Shaping a minibinder against a trafficking protein particle complex subunit

The surface this binder covered was made of two helical stretches and the loop that joins them. It belonged to our target, a trafficking protein particle complex subunit from Eumetazoa. Nothing here was measured in a lab: the structures were predicted, and every effect was judged from the modelled interface.

Target sequence: MALSVAVVGKDNEPLYVHTSSPDTDLKFHYIIHTCLDVIEEKTSSLTKSTQDPRELYLGLLYPTEDYKVYGYVTNTKIKFVIVVDSGNATLRDNDIRMMFRKVHSAYVAMVSNPFYNHGDPIKSTMFQKAVDTLMVTDGP

Starting binder, 70 residues: SLYEVFRKVEYYFKQGDIRGFFDNFNEAWGLYVLDAMQGEIYSDYPKNFLDYYMPYAEKAKKELKEAENN

Structure prediction before any mutation:
Amino acid sequence: MALSVAVVGKDNEPLYVHTSSPDTDLKFHYIIHTCLDVIEEKTSSLTKSTQDPRELYLGLLYPTEDYKVYGYVTNTKIKFVIVVDSGNATLRDNDIRMMFRKVHSAYVAMVSNPFYNHGDPIKSTMFQKAVDTLMVTDGP
Amino acid sequence: SLYEVFRKVEYYFKQGDIRGFFDNFNEAWGLYVLDAMQGEIYSDYPKNFLDYYMPYAEKAKKELKEAENN
Repeated sequence: MALSVAVVGKDNEPLYVHTSSPDTDLKFHYIIHTCLDVIEEKTSSLTKSTQDPRELYLGLLYPTEDYKVYGYVTNTKIKFVIVVDSGNATLRDNDIRMMFRKVHSAYVAMVSNPFYNHGDPIKSTMFQKAVDTLMVTDGP
Repeated sequence: SLYEVFRKVEYYFKQGDIRGFFDNFNEAWGLYVLDAMQGEIYSDYPKNFLDYYMPYAEKAKKELKEAENN
């Protein structure tokens, strides 16, 4: 499952960052910040693509020695980032797609809340619990 | 489950625990929307529950915001 999940606003402001361990929090913030340039490049290079313009999943943004970093961008330019262990052979591309769809659904439900101001950090318990189901865990 | 969170909303509301009430109301809202998106809402009860408490949640938000600013 995931080591870290992030949501980044349309202006690249961090809205949510969750990591499997506090000791790795700074590392994953750096990784997430670094992937924003890759996301921008991928979305910019598709200006003449004939592919479905609603293709939200960007796939593997880059591997590192220890991690694989995956990206996803909504039509409203909200970015999702999922970081997984590089050695996890059980996660296939379709599994990552399903993880992003879960994050996207939870995000949609979260922003529907009349008390959420767009652009604010995500503080929703419902959203946190949805992300927890994706994380490396010893139980629910 | 959505119903467990509904019971917590009622519990904290009855106890006058404004933070507990507000936090659980927001969780209930999110879970309701998720269930609705998945076609898992089969009655009007969950929507009526949320509609009933919505004015109280608006009031709770204002009170909690004022407490944070002081």

The binder's second helix lay across the target's helical residues, from S105 to K129, while its second and third helices together cradled the target's loop residue F115. Every residue I number above 100 belongs to the target, and the rest to the binder. Each variant was built on the incumbent, the best design so far, and compared with it.

We began in the second helix with E27D, G30S and L31A. E27 had rested on T125 and formed a salt bridge with K129, G30 had grazed A109 and M126, and L31 had leaned on M126. The variant underperformed in silico. It had no reliable pose; shortening two contacting side chains may have hurt, but no substitution was isolated.

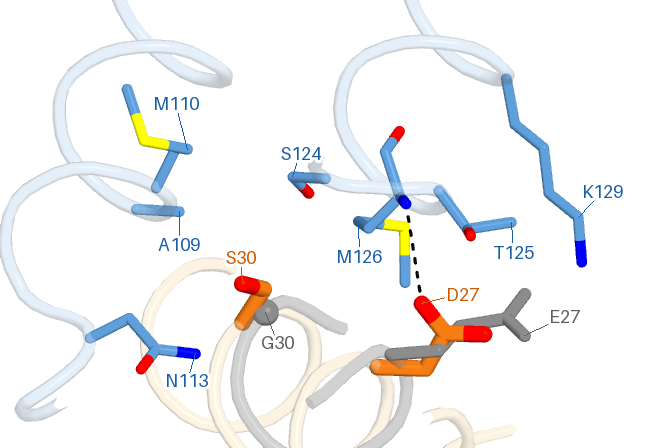
E27D and G30S near target A109, T125, M126 and K129, with old side chains gray, new ones orange and target residues blue. Here and below, any dashes link polar atoms that lie close in one sampled model; some don't hold up in repeat predictions, and the text doesn't count them.

Next came F22W, E27N and L34Q, again in the second helix. F22 had packed against F115, E27 had paired with K129, and L34 had covered S105. Binding was predicted to be far weaker, and the binder could not be placed with confidence. Losing the charge pair or either hydrophobic fit could explain that.

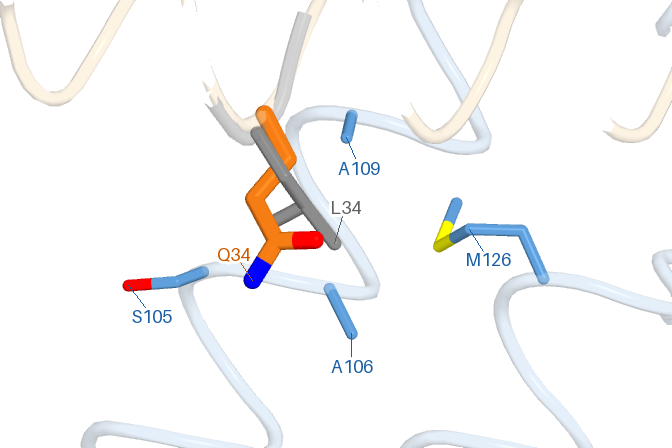
L34Q near target S105, A106 and A109, with the variant laid onto the earlier design's pose.

V5T, F22L and G30E changed a first-helix residue with no steady target contact, a ring against F115, and the glycine beside A109 and M126. This combination was expected to be a weaker binder. With no dependable pose, the loss could not be assigned to any one change.

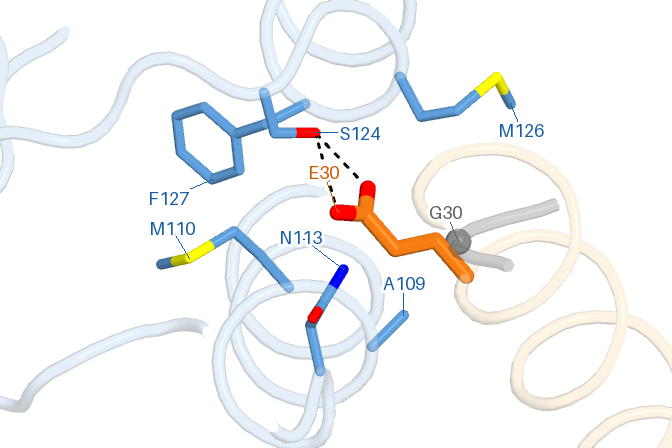
G30E among target A109, M110, N113, S124 and M126.

N26S, on its own, shortened a second-helix side chain that had hydrogen-bonded to N113. It was predicted to impair binding severely. No convincing pose emerged, which suggests that this design depended on its polar link to the loop.

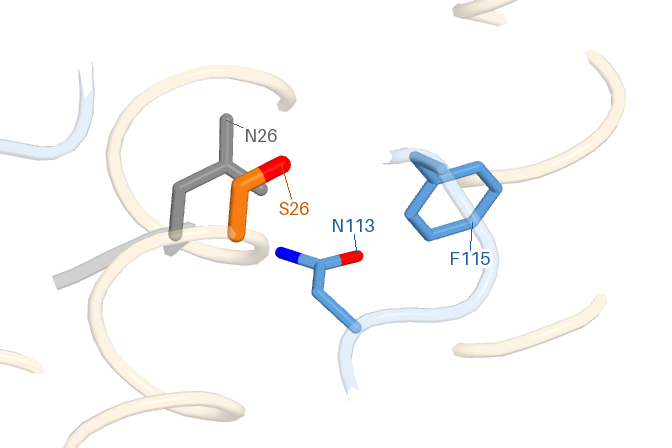
N26S beside target N113 and F115.

I18P altered a second-helix residue that had made no lasting contact with the target. Predicted binding was essentially unchanged. The proline stayed off the interface too, and was perhaps tolerated because it lay near the start of the helix.

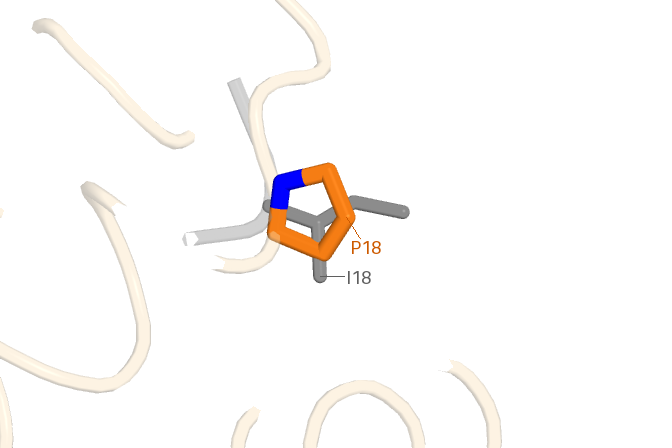
I18P, with no target residue close enough to be drawn.

F25L replaced another second-helix ring that had packed on F115. The variant underperformed badly in silico and lacked a trustworthy pose. Leucine is still hydrophobic, so the size or flat face of phenylalanine probably mattered.

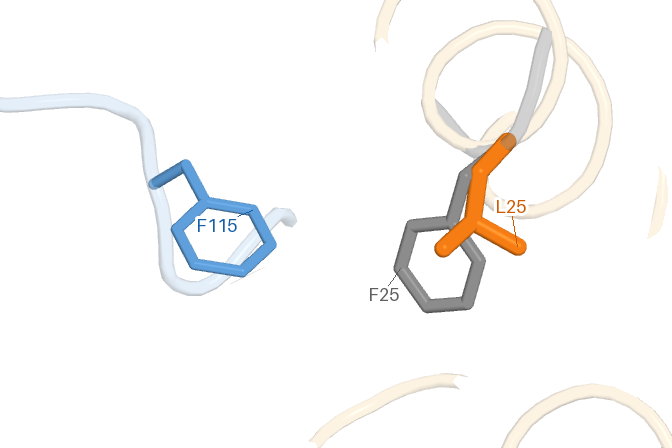
F25L by target F115, with the variant laid onto the earlier design's pose.

Then N26S, W29Y and G30E were combined. N26 had bonded to N113; W29 had bonded to S112 and packed on N113 and P114; G30 had only brushed A109 and M126. This variant was predicted to bind much more tightly, and it became the incumbent. S26 merely skimmed N113 and F115, and Y29 kept the packing without the S112 bond. E30, however, lay against A109, M110, N113 and M126 and hydrogen-bonded to N113 and S124. Glutamate plausibly filled the space glycine had left and took over the link to N113. Yet N26S and G30E had each appeared in a losing variant, so the gain belongs to the combination.

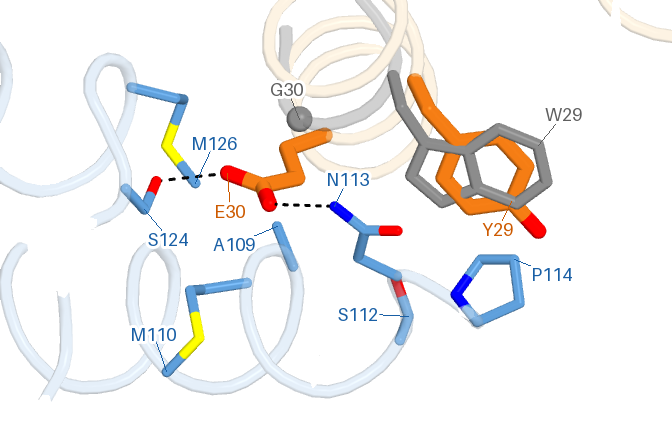
G30E and W29Y against target A109, M110, S112, N113, P114, S124 and M126.

Y56K changed a third-helix residue without a steady target contact. In silico, it performed on a par with the incumbent. The lysine made no steady contact either, which probably explains the indifference.

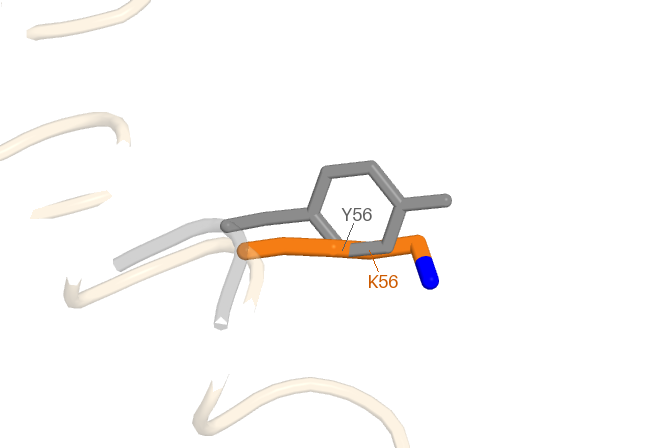
Y56K, with no target residue near enough to appear.

F25N put a small amide in place of the ring against F115. A far weaker binder was expected, and the pose became uncertain. As with leucine, the likely cost was the lost aromatic surface.

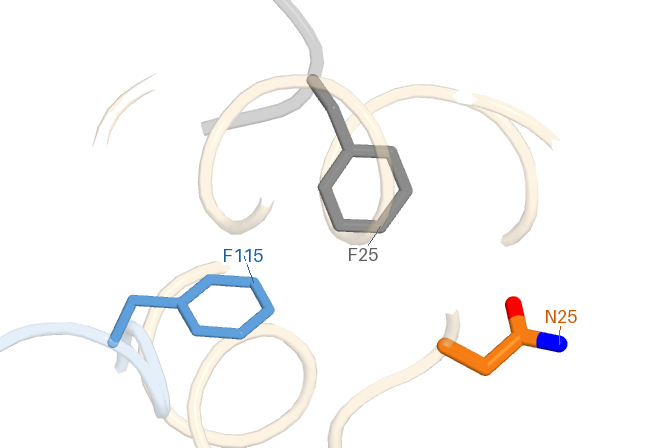
F25N by target F115, with the variant overlaid on the earlier design's pose.

In the third helix, K61H replaced a lysine that had lain against F115. The substitution was predicted to improve binding and was carried forward. Histidine touched the same residue, so the contacts alone do not explain the gain, though a compact ring may suit phenylalanine better than a flexible, charged chain.

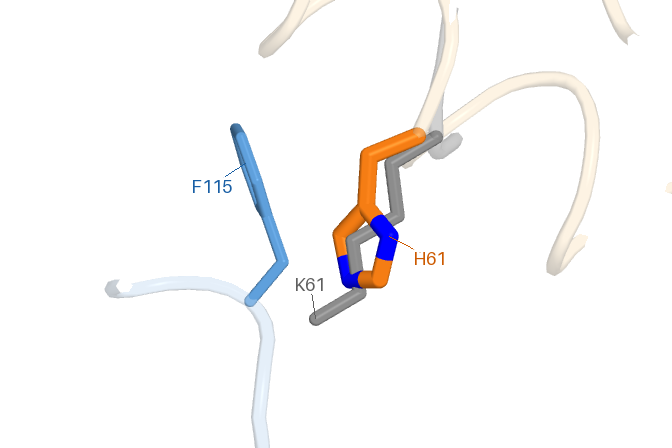
K61H next to target F115.

E30L exchanged the glutamate that had packed on M110, N113 and M126 and bonded to N113 and S124. Predicted binding weakened sharply, leaving no reliable pose. Leucine can pack against methionines, but its side chain cannot accept hydrogen bonds, which was probably the problem.

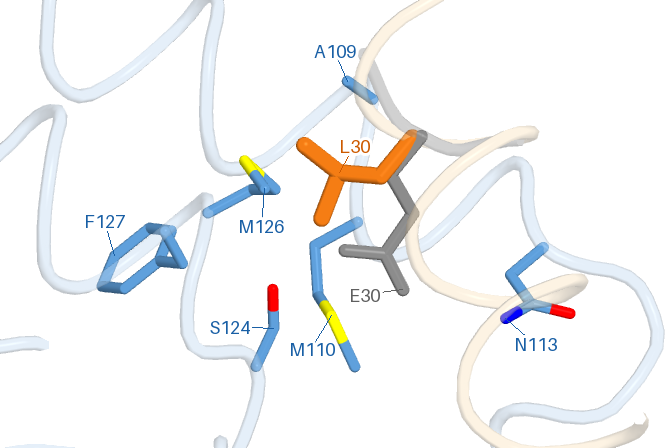
E30L among target M110, N113, S124 and M126.

E27Y, V33T and M37R ran along the second helix. E27 had touched T125 and M126 and paired with K129, V33 had sat on A109, and M37 on S105 and V108. The variant was predicted to bind far more weakly. Y27 touched the same three residues without the salt bridge, T33 stayed on A109, and R37 kept only V108. The missing charge pair and the added polarity over a largely nonpolar patch are both suspects.

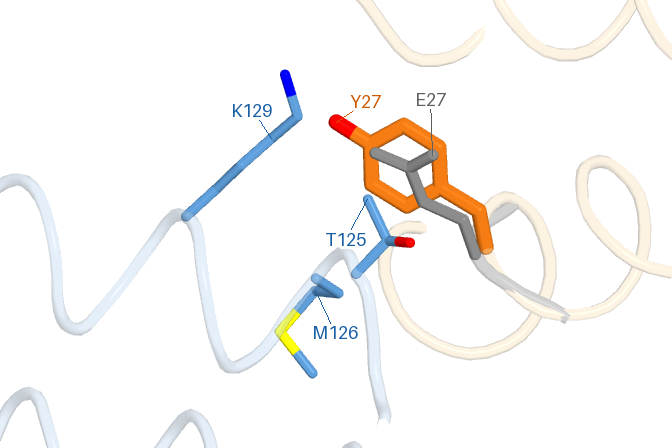
E27Y beside target T125, M126 and K129.

M37I, A57R and H61R altered the methionine over S105 and V108 and two third-helix residues against F115. Together they were predicted to impair binding greatly, and the binder could not be placed reliably. Two long, charged arginines may have crowded F115, although the branched isoleucine could also have contributed.

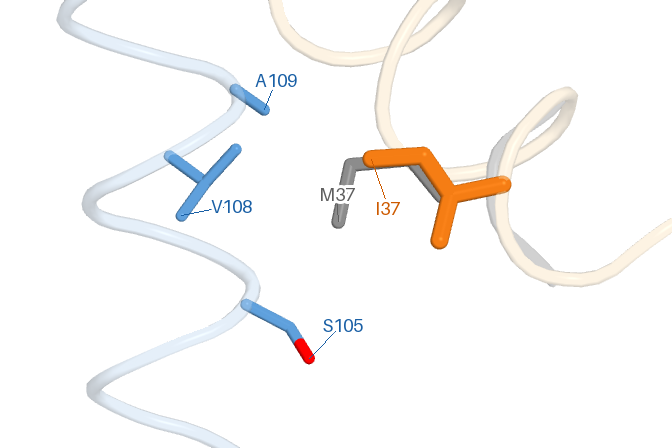
M37I near target S105, V108 and A109, with the variant laid onto the earlier design's pose.

E58Q removed the charge from a third-helix residue packed against F115. Binding was expected to stay about the same. Glutamine preserved the contact, suggesting that the charge mattered little here.

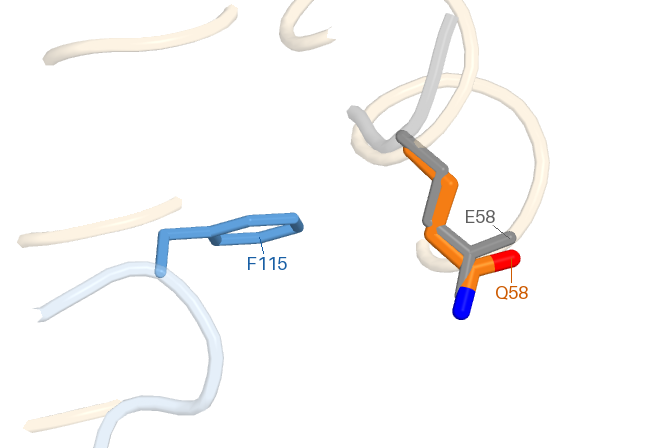
E58Q next to target F115.

L31W enlarged the second-helix leucine that had rested on M126. The variant outperformed the incumbent in silico and replaced it. Tryptophan kept M126 and also reached K129, its broad ring probably covering both the methionine and the lysine's nonpolar stem.

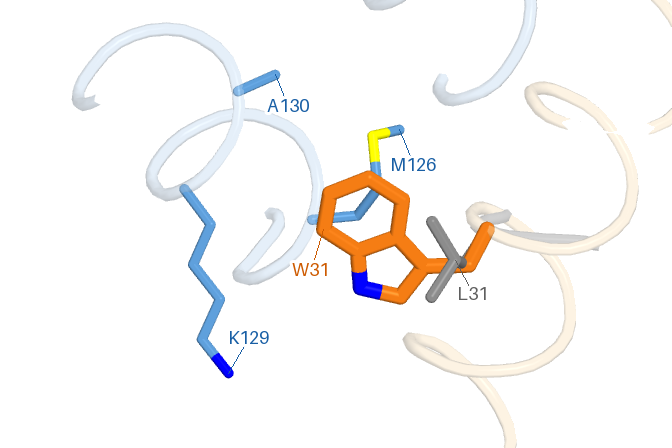
L31W against target M126, K129 and A130.

E30F placed a ring where glutamate had packed between the target's methionines and bonded to N113 and S124. It was expected to be a much weaker binder. F30 touched A106, A109, M110 and M126 but made neither hydrogen bond. Meanwhile E27 lost T125 and its salt bridge, and W31 lost K129. The ring apparently both gave up the polar anchor and unseated its neighbours.

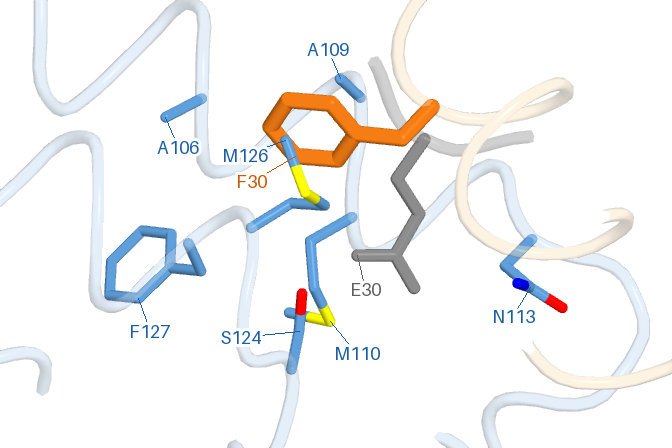
F30 in place of E30, among target A106, A109, M110, N113, S124 and M126.

F22L, L34F and A57M changed two residues that had touched F115, along with L34, which had lain on S105 and A109. This variant underperformed by a wide margin in silico. L22 lost steady contact, F34 traded A109 for A106, and M57 remained on F115. Elsewhere, F25 lost F115, M37 lost A109 and M54 lost P114. The altered bulk probably shifted the binder, though no single substitution can be blamed.

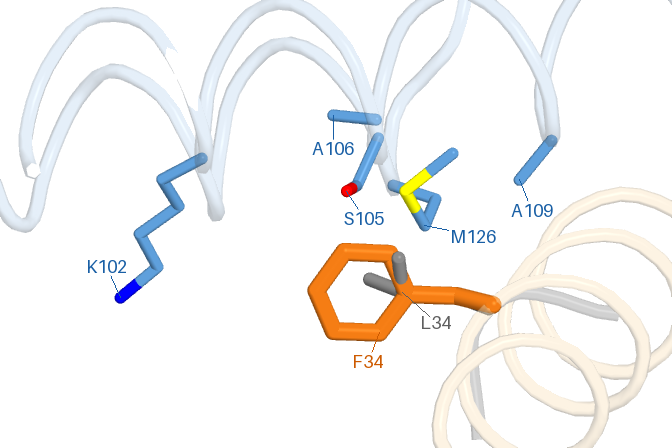
L34F near target S105, A106 and A109.

The best design overall was the incumbent that emerged from L31W, carrying N26S, W29Y, G30E, L31W and K61H. Its modelled interface was confident, and it was predicted to bind far more tightly than the start.

Final binder: SLYEVFRKVEYYFKQGDIRGFFDNFSEAYEWYVLDAMQGEIYSDYPKNFLDYYMPYAEKAHKELKEAENN

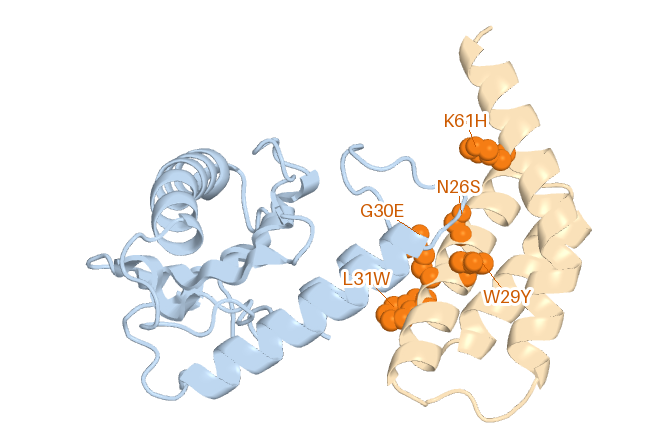
The whole final complex, with the target pale blue, the binder pale orange and side chains that differ from the start as orange spheres.

So what does this target want? The predictions favor a snug cradle for F115: phenylalanine at binder position 25, histidine over lysine at 61, and probably F22 and a small A57, supported by M54 and a tolerant position 58. They favor glutamate at 30, bonding to N113 and S124, in the company of S26 and Y29, and tryptophan at 31 across M126 and K129. They also lean toward keeping E27 paired with K129, and the nonpolar V33, L34 and M37 over S105, V108 and A109, though these were only changed in groups. They argue against hydrophobic replacements for E30, smaller side chains at 25, removing the bond to N113 without supplying another and, less certainly, crowding F115 with long side chains.